Tuning a minibinder against Campylobacter FlgA

A phenylalanine on a strand of FlgA, the flagellar basal body P-ring formation protein of Campylobacter, stood out in the site studied here. Together with a second phenylalanine it made an oily patch among arginines, lysines and asparagines, and a 66-residue minibinder was modelled lying across it. Every structure below was computed, and every change in binding is a prediction rather than a measurement.

The target sequence: MKIIFLILFTLLNFSQASNLELVKIALEKEFKNNFPKIIISQIDLKAKSLPKDFEQYTLLRIANGRFNQAQGFLRAEFKTPQNIQKNIFFRYFIQANLEVLKSQRIIKKGDKLKPFDYKNVLIDFNKVPLNALTLDDANNLTAKSNINKNRILKTNMFKITALIHKNDPIIGVLSEGNVDVLIELIALQNGNMGEKIRAKNKEGKVMQGIIIGKNRMILQ

The starting binder: MSKKKEEAAKKFIEKAFEKGGLSDQQLYELFRETWKEYGLGDDPDEILAFFAYAYHKYMEIKKARQ

The predicted pose of the binder on its target:
């Protein structure tokens, strides 16, 4: 009897997050969806007034169309104990950091972005421009215009470069049992990661493969 | 509520229906613009509070038209 009461008492003492904490958790999730590598240290919410029975509401979702700036507003959709849907608006403020790429030399129009062109810097998210380029997205890019050094790189400064150009020397990988056979080929088409292209060997035999990297494809 | 603030909310709602299809963020920016046109200041806490009021009215009218 005493052990049963102790177990039941401990189960009843599980703390529930306040509705403010639930909104903060939802907001953090939205930011991590938009910026997977974001480091959030603080979330603050502000409302001019809250209903007296606010803690009796059930959070359904949050929205505002975007969660891409260090401060703004959100609309929190709640259901009241009377089963009425209500919106509550908060100003939000996050303290966060994000690693972004900064040019360390001039990058000329038409140049492919290379690792020596940039450095990875951790900056206050409040100073991160829209569409800032991150290390995970730095591959296969060509500058649309000249970029001076010491500039935060943005995705709209680049276009996707074809990984393989027609007439490029490339390596076809053919898996045979326990070994990979490497075959020297000439690409017959331009292509990017995951695309199927034609290529020819030195005898002129045409093969097809799926691009798996710079100058490489898996033969099919 | 001041007569000016009520007029700004009504004007916001009129503009929101004229443009149609606005996101929450676009509605907020439209409200902020309208608020400034009416000379109501730039206090972000006050702007958001009255946006919440105007948004509620906008959504009620929108639902009634469906």
């Amino acid at each position: 009897m005493k052990i049963i009461f102790l177990i039941l008492f401990t189960l009843l003492n599980f703390s529930q997050a306040s509705n403010l904490e639930l909104v903060k958790i939802a907001l953090e999730k939205e930011f991590k969806n938009n910026f997977p590598k974001i480091i959030i240290s603080q979330i603050d919410l502000k409302a001019k007034s809250l209903p007296k029975d606010f803690e009796q509401y059930t959070l359904l979702r949050i929205a505002n169309g975007r969660f891409n700036q260090a401060q703004g507003f959100l609309r929190a959709e709640f259901k009241t104990p009377q089963n009425i849907q209500k919106n509550i608006f908060f100003r939000y403020f996050i303290q966060a950091n994000l690693e972004v790429l900064k040019s360390q030399r001039i990058i000329k129009k038409g140049d492919k972005l290379k690792p020596f062109d940039y450095k990875n810097v951790l900056i206050d998210f409040n100073k991160v421009p829209l569409n800032a380029l991150t290390l995970d997205d730095a591959n296969n890019l060509t500058a649309k215009s000249n970029i001076n050094k010491n500039r935060i790189l943005k995705t709209n400064m680049f276009k996707i470069t074809a990984l393989i150009h027609k007439n490029d020397p490339i390596i076809g990988v053919l898996s045979e049992g326990n070994v990979d056979v490497l075959i020297e080929l000439i690409a017959l088409q331009n292509g990017n990661m995951g695309e199927k292209i034609r290529a020819k060997n030195k005898e002129g035999k045409v093969m097809q493969g799926i691009i798996i990297g710079k100058n490489r494809m898996i033969l099919q | 509520m001041s007569k000016k603030k009520e007029e700004a909310a009504k004007k916001f709602i009129e503009k929101a229906f004229e443009k149609g299809g606005l996101s929450d963020q676009q509605l907020y920016e439209l409200f902020r613009e309208t608020w400034k046109e009416y000379g109501l200041g730039d206090d972000p806490d006050e702007i958001l509070a009255f946006f919440a009021y105007a948004y509620h009215k906008y959504m009620e009218i929108k639902k009634a038209r469906q």

That phenylalanine was the target's F89, and its companion was F73. Helix 3 of the binder covered F89 with L48, F51, A52 and Y55, while Y28 on helix 2 rested against F73. The binder's D24 formed a salt bridge with the target's R75, and its D45 did the same with the target's K46 and R91. A script chose the substitutions, and each mutant was made from, and compared with, the best design so far, called the incumbent.

The first mutant was Q25Y, on helix 2, where the binder's glutamine only grazed the target's N64 and F73. The Q25Y form was predicted to grip the target more tightly, and it became the incumbent. The tyrosine lay against the target's R66, and its backbone made a hydrogen bond with the backbone of N64 in the same loop. A broad ring is a good surface for an arginine to rest on, and that contact may have steadied the two backbones close enough to pair.

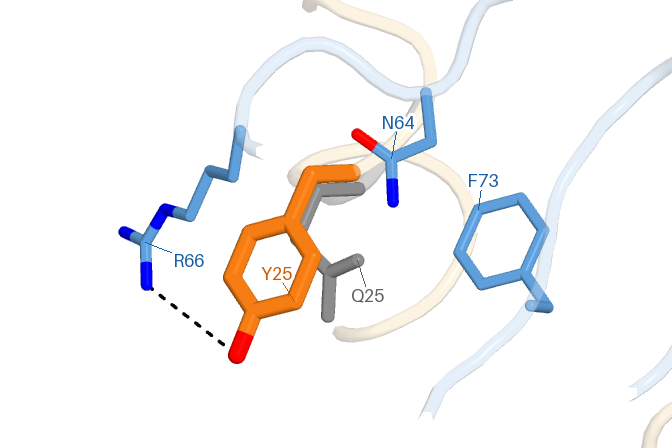
Q25Y near the target's N64, R66 and F73, with the old side chain in gray, the new one in orange and target residues in blue. Only one of the repeated predictions is pictured each time, with dashes for its possible hydrogen bonds; the description keeps to bonds found in a majority of the models.

Y28Q replaced the binder tyrosine that rested against the target's F73. This mutant was predicted to associate with FlgA less readily than the incumbent and was dropped. The glutamine still reached F73, but the packing around that ring shifted: the binder's R32 and I47 came into contact with it, and F51 lost touch. A slim polar side chain probably made a poorer partner for the phenylalanine.

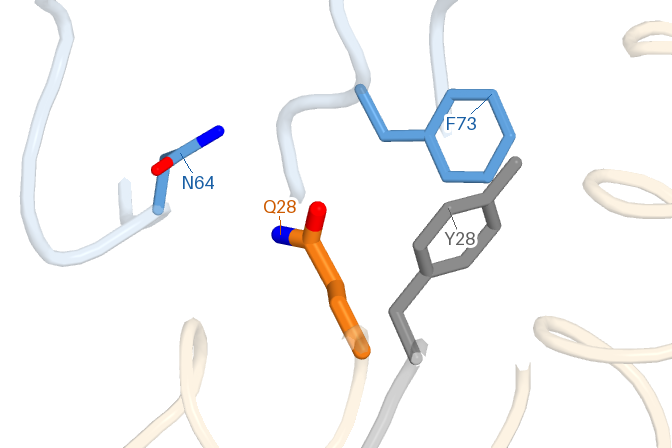
Y28Q with the target's N64 and F73.

R32K exchanged one positive residue for another at a helix 2 position with no lasting contact with FlgA. It left predicted binding essentially unchanged, so the incumbent stayed. The lysine found no regular partner either, as might be expected of a swap that kept the charge.

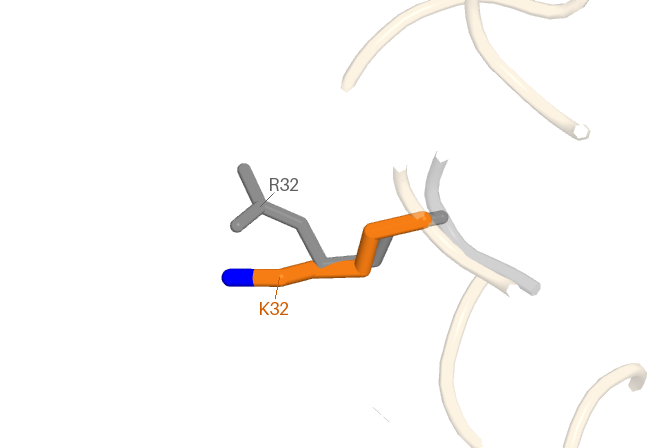
R32K, with no target residue near enough to draw.

Y28F removed only the hydroxyl from the binder tyrosine next to the target's F73. Its computed affinity came out far behind the incumbent's. The new ring still sat against F73, so the contacts did not explain the loss, although the comparison suggested that the hydroxyl mattered.

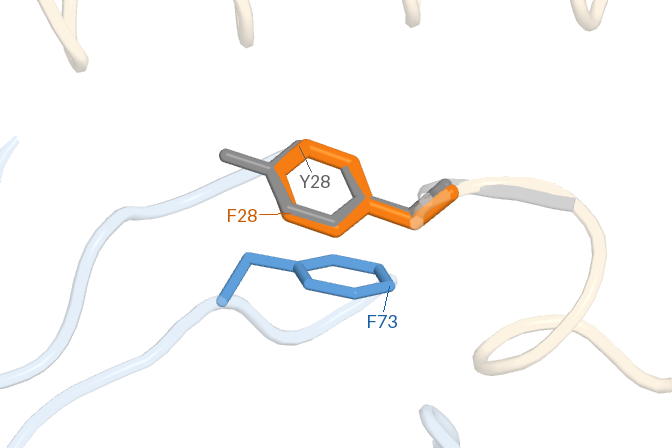
Y28F beside the target's F73.

Y55A cut back a helix 3 tyrosine that lay against the target's R75 and F89 and hydrogen-bonded to that arginine. In this binder, the substitution sharply reduced predicted binding. The mutant could not be placed reliably on the target. A methyl group presumably replaced neither the ring's broad surface nor its hydrogen bond.

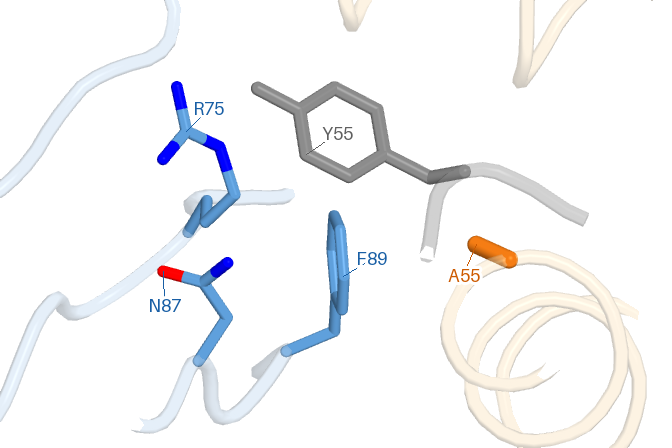
Y55A with the target's R75, N87 and F89.

D45N neutralized the helix 3 aspartate that leaned on the target's K46 and formed salt bridges with both K46 and R91. Set against the incumbent, it was modelled as a much weaker binder. The asparagine made a hydrogen bond to R91, but the salt bridges and the contact with K46 were gone. Since the two side chains are nearly the same shape, the missing charge was the likely cause.

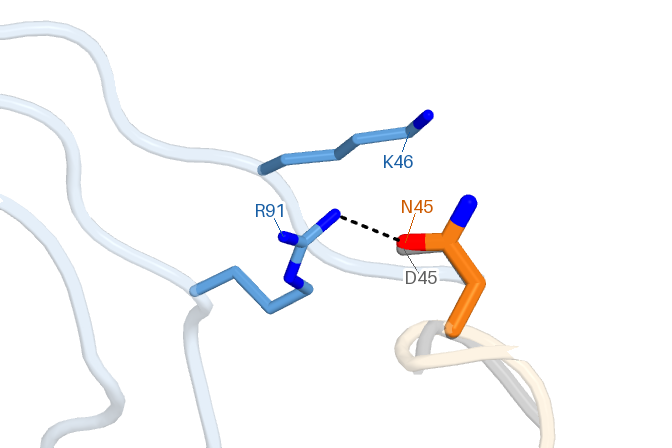
D45N with the target's K46 and R91.

D45S put a small hydroxyl-bearing residue in place of the same aspartate, the partner of the target's K46 and R91. This form was expected to hold the target far less tightly. No dependable binding arrangement emerged for it. Serine is short and neutral, and probably could not engage the two positive side chains.

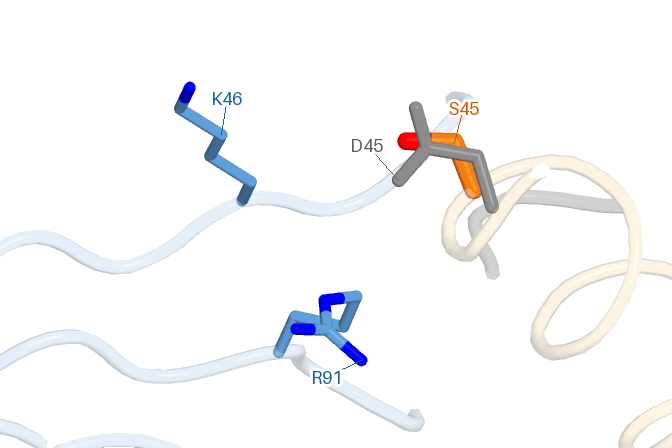
D45S alongside the target's K46 and R91.

Y55I set a branched hydrophobic residue where the binder's tyrosine had met the target's R75 and F89. The mutant was predicted to associate much less readily than the incumbent. As with alanine, its position on FlgA was uncertain. Greasy bulk alone apparently could not stand in for a flat ring with a polar tip.

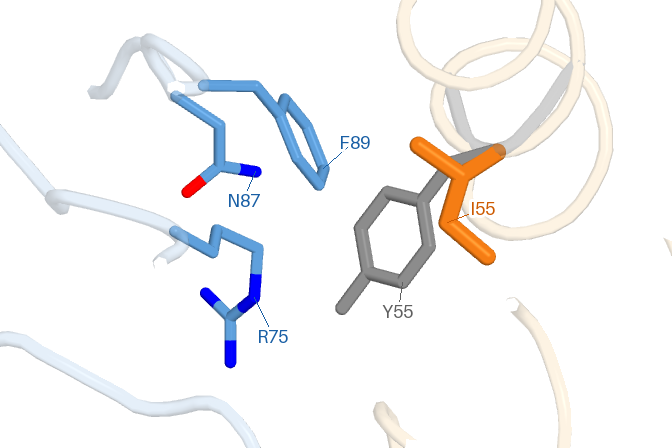
The Y55I mutant laid onto the earlier design's pose, with the target's R75, N87 and F89.

Y25K replaced the binder tyrosine that touched the target's R66 and paired through its backbone with N64. It greatly weakened modelled binding. The lysine merely brushed the target's N64 and F73, and both of the tyrosine's contacts disappeared. Bringing a positive charge near R66 may have added repulsion to the cost of losing the ring.

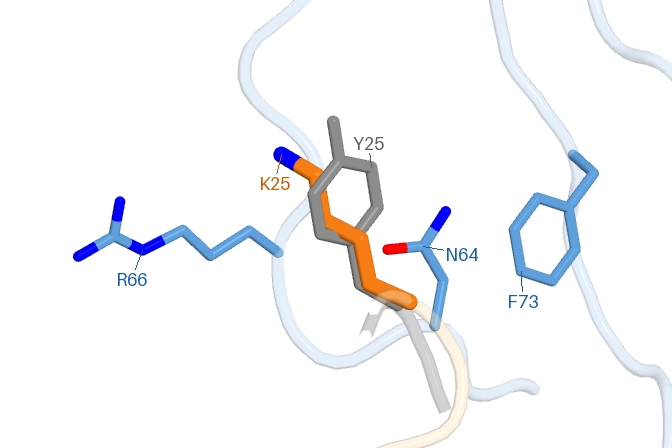
Y25K with the target's N64, R66 and F73.

F51N changed a helix 3 phenylalanine that nestled against both F73 and F89 of the target. Its predicted affinity fell far short of the incumbent's. The modelling gave no trustworthy placement from which to read new contacts. Most likely, a small amide that prefers water was ill suited to covering two aromatic rings.

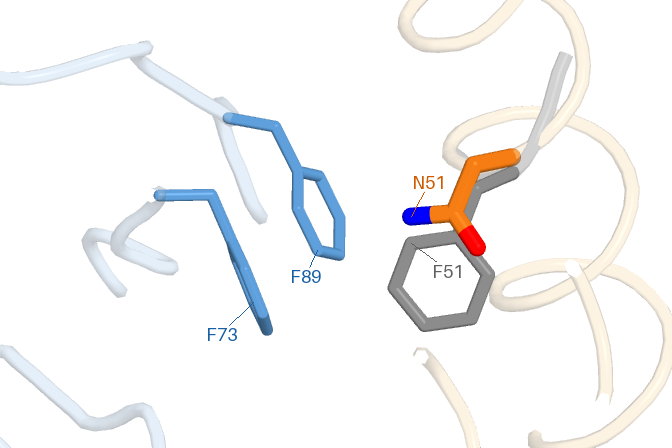
The F51N mutant laid onto the earlier design's pose, with the target's F73 and F89.

H56D placed an acid on helix 3 at a histidine that had no consistent contact with the target. In this binder, H56D boosted predicted binding, and it joined Q25Y in the new incumbent. The aspartate formed a hydrogen bond with the target's N87. A carboxylate readily accepts such a bond from an asparagine amide, so the gain plausibly came from extending the interface to another polar residue.

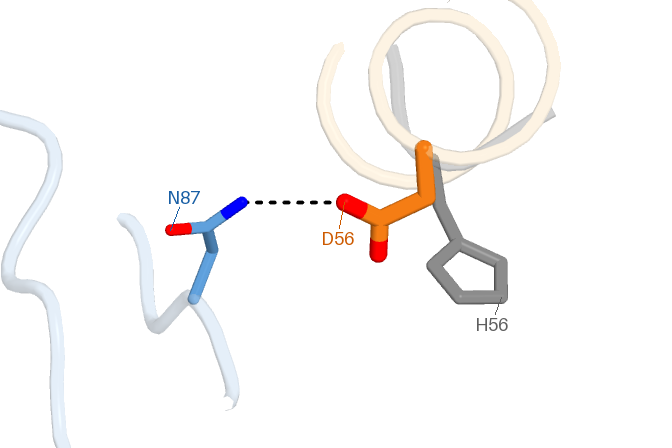
H56D beside the target's N87.

D45P put proline in place of the binder aspartate that bridged the target's K46 and R91. Against the updated incumbent, it was computed to be a far weaker binder. The proline touched R91 but could form no salt bridge. It may also have constrained the backbone, though lost charge was the simplest explanation shared with asparagine and serine.

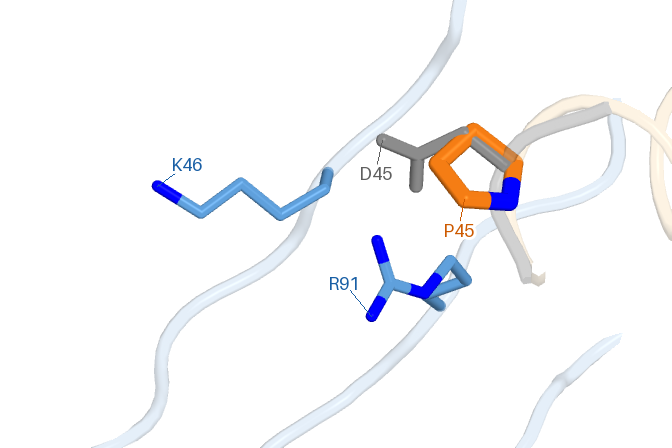
D45P with the target's K46 and R91.

Y28L offered the target's F73 an aliphatic neighbour in place of the binder's tyrosine. The Y28L form was predicted to grip far less tightly. Leucine kept the contact with F73, and the binder's Y25 and Y55 picked up contacts with the target's F73 and N87, respectively. However, Y25 lost its backbone hydrogen bond to the target's N64, and the binder's F51 came away from F73. Those shifts may have contributed, but all three replacements at position 28 touched F73 and still fared worse, which suggested a need for tyrosine's particular combination of ring and hydroxyl.

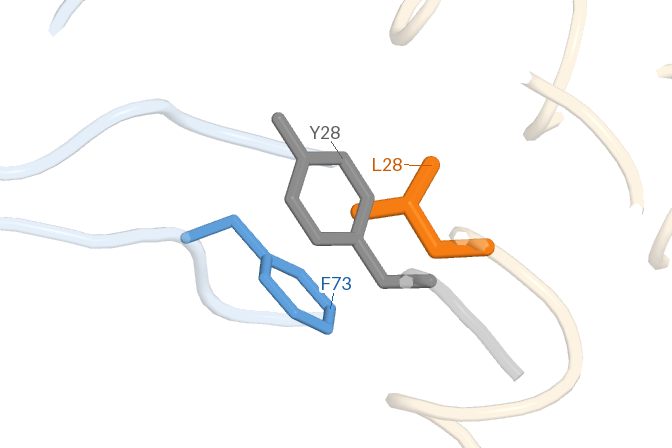
Y28L next to the target's F73.

Y25Q restored the original glutamine where the binder's tyrosine engaged the target's N64 and R66. This mutant was expected to associate less readily than the incumbent, so tyrosine stayed. The backbone hydrogen bond vanished, and the glutamine only skimmed the target's N64, R66 and F73. The ring's advantage therefore seemed to hold with or without H56D.

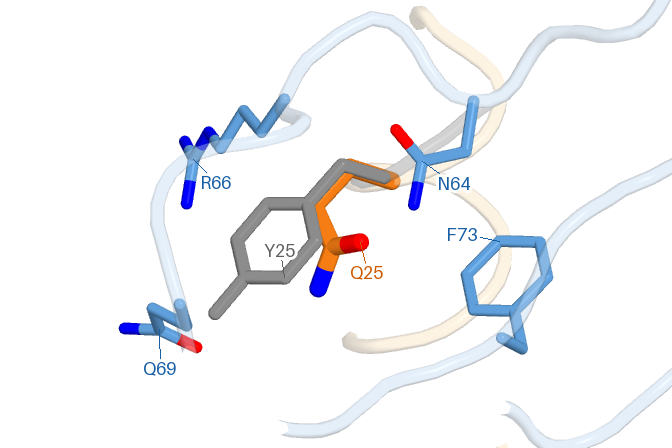
Y25Q with the target's N64, R66, Q69 and F73.

T34V swapped a hydroxyl for a methyl on a helix 2 threonine that made no sustained contact with FlgA. It left computed binding about where it was and was not kept. The valine did not engage the target either, which probably explained the indifference.

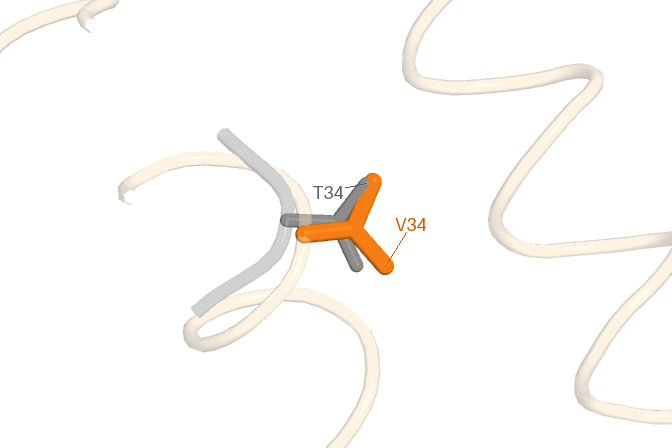
T34V, with no target residue close enough to show.

R32K was then tried in the binder carrying H56D, where the arginine still lacked a stable partner on the target. Its predicted affinity came out about even with the incumbent's, and arginine was retained. The lysine again made no persistent contact, so the choice between these two bases appeared to matter little.

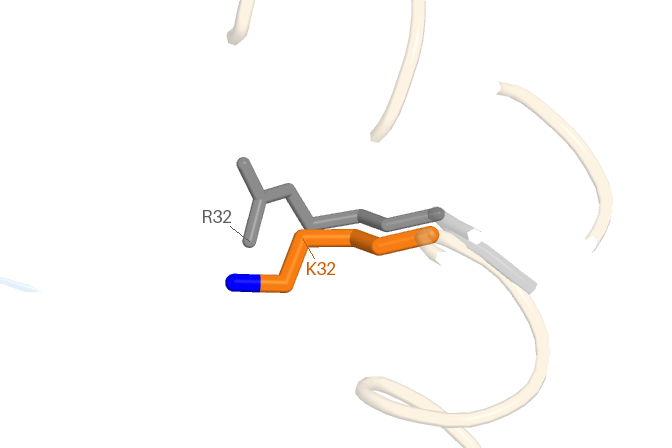
R32K in close-up, with no target residue within drawing range.

The best design overall carried Q25Y and H56D. It was predicted to bind far better than the starting binder, and its interface was modelled with confidence.

The final binder: MSKKKEEAAKKFIEKAFEKGGLSDYQLYELFRETWKEYGLGDDPDEILAFFAYAYDKYMEIKKARQ

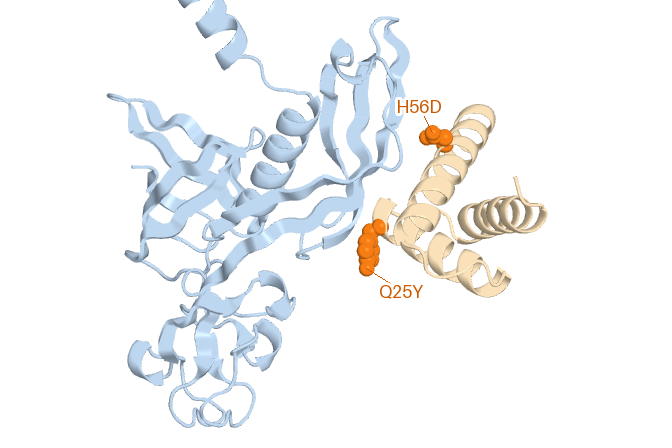
The whole final complex, with the target in pale blue, the binder in pale orange and the side chains changed by Q25Y and H56D as orange spheres.

The predictions favored a binder that covered the target's F73 and F89 with hydrophobic side chains and matched the polar residues around them. On the binder, that meant phenylalanine at 51, tyrosine at 28, and tyrosine at 55, which also hydrogen-bonded to the target's R75. Around this core they favored aspartate at 45 for the target's K46 and R91, tyrosine at 25 for its N64 and R66, and aspartate at 56 for its N87. The binder's D24, P44, L48 and A52 also made contacts but were never varied, while conservative substitutions at 32 and 34 made little difference. The changes to avoid, by these predictions, were neutralizing position 45, putting lysine or glutamine at 25, making 51 small and polar, and giving up the tyrosine at 28 or 55, even for another hydrophobic residue.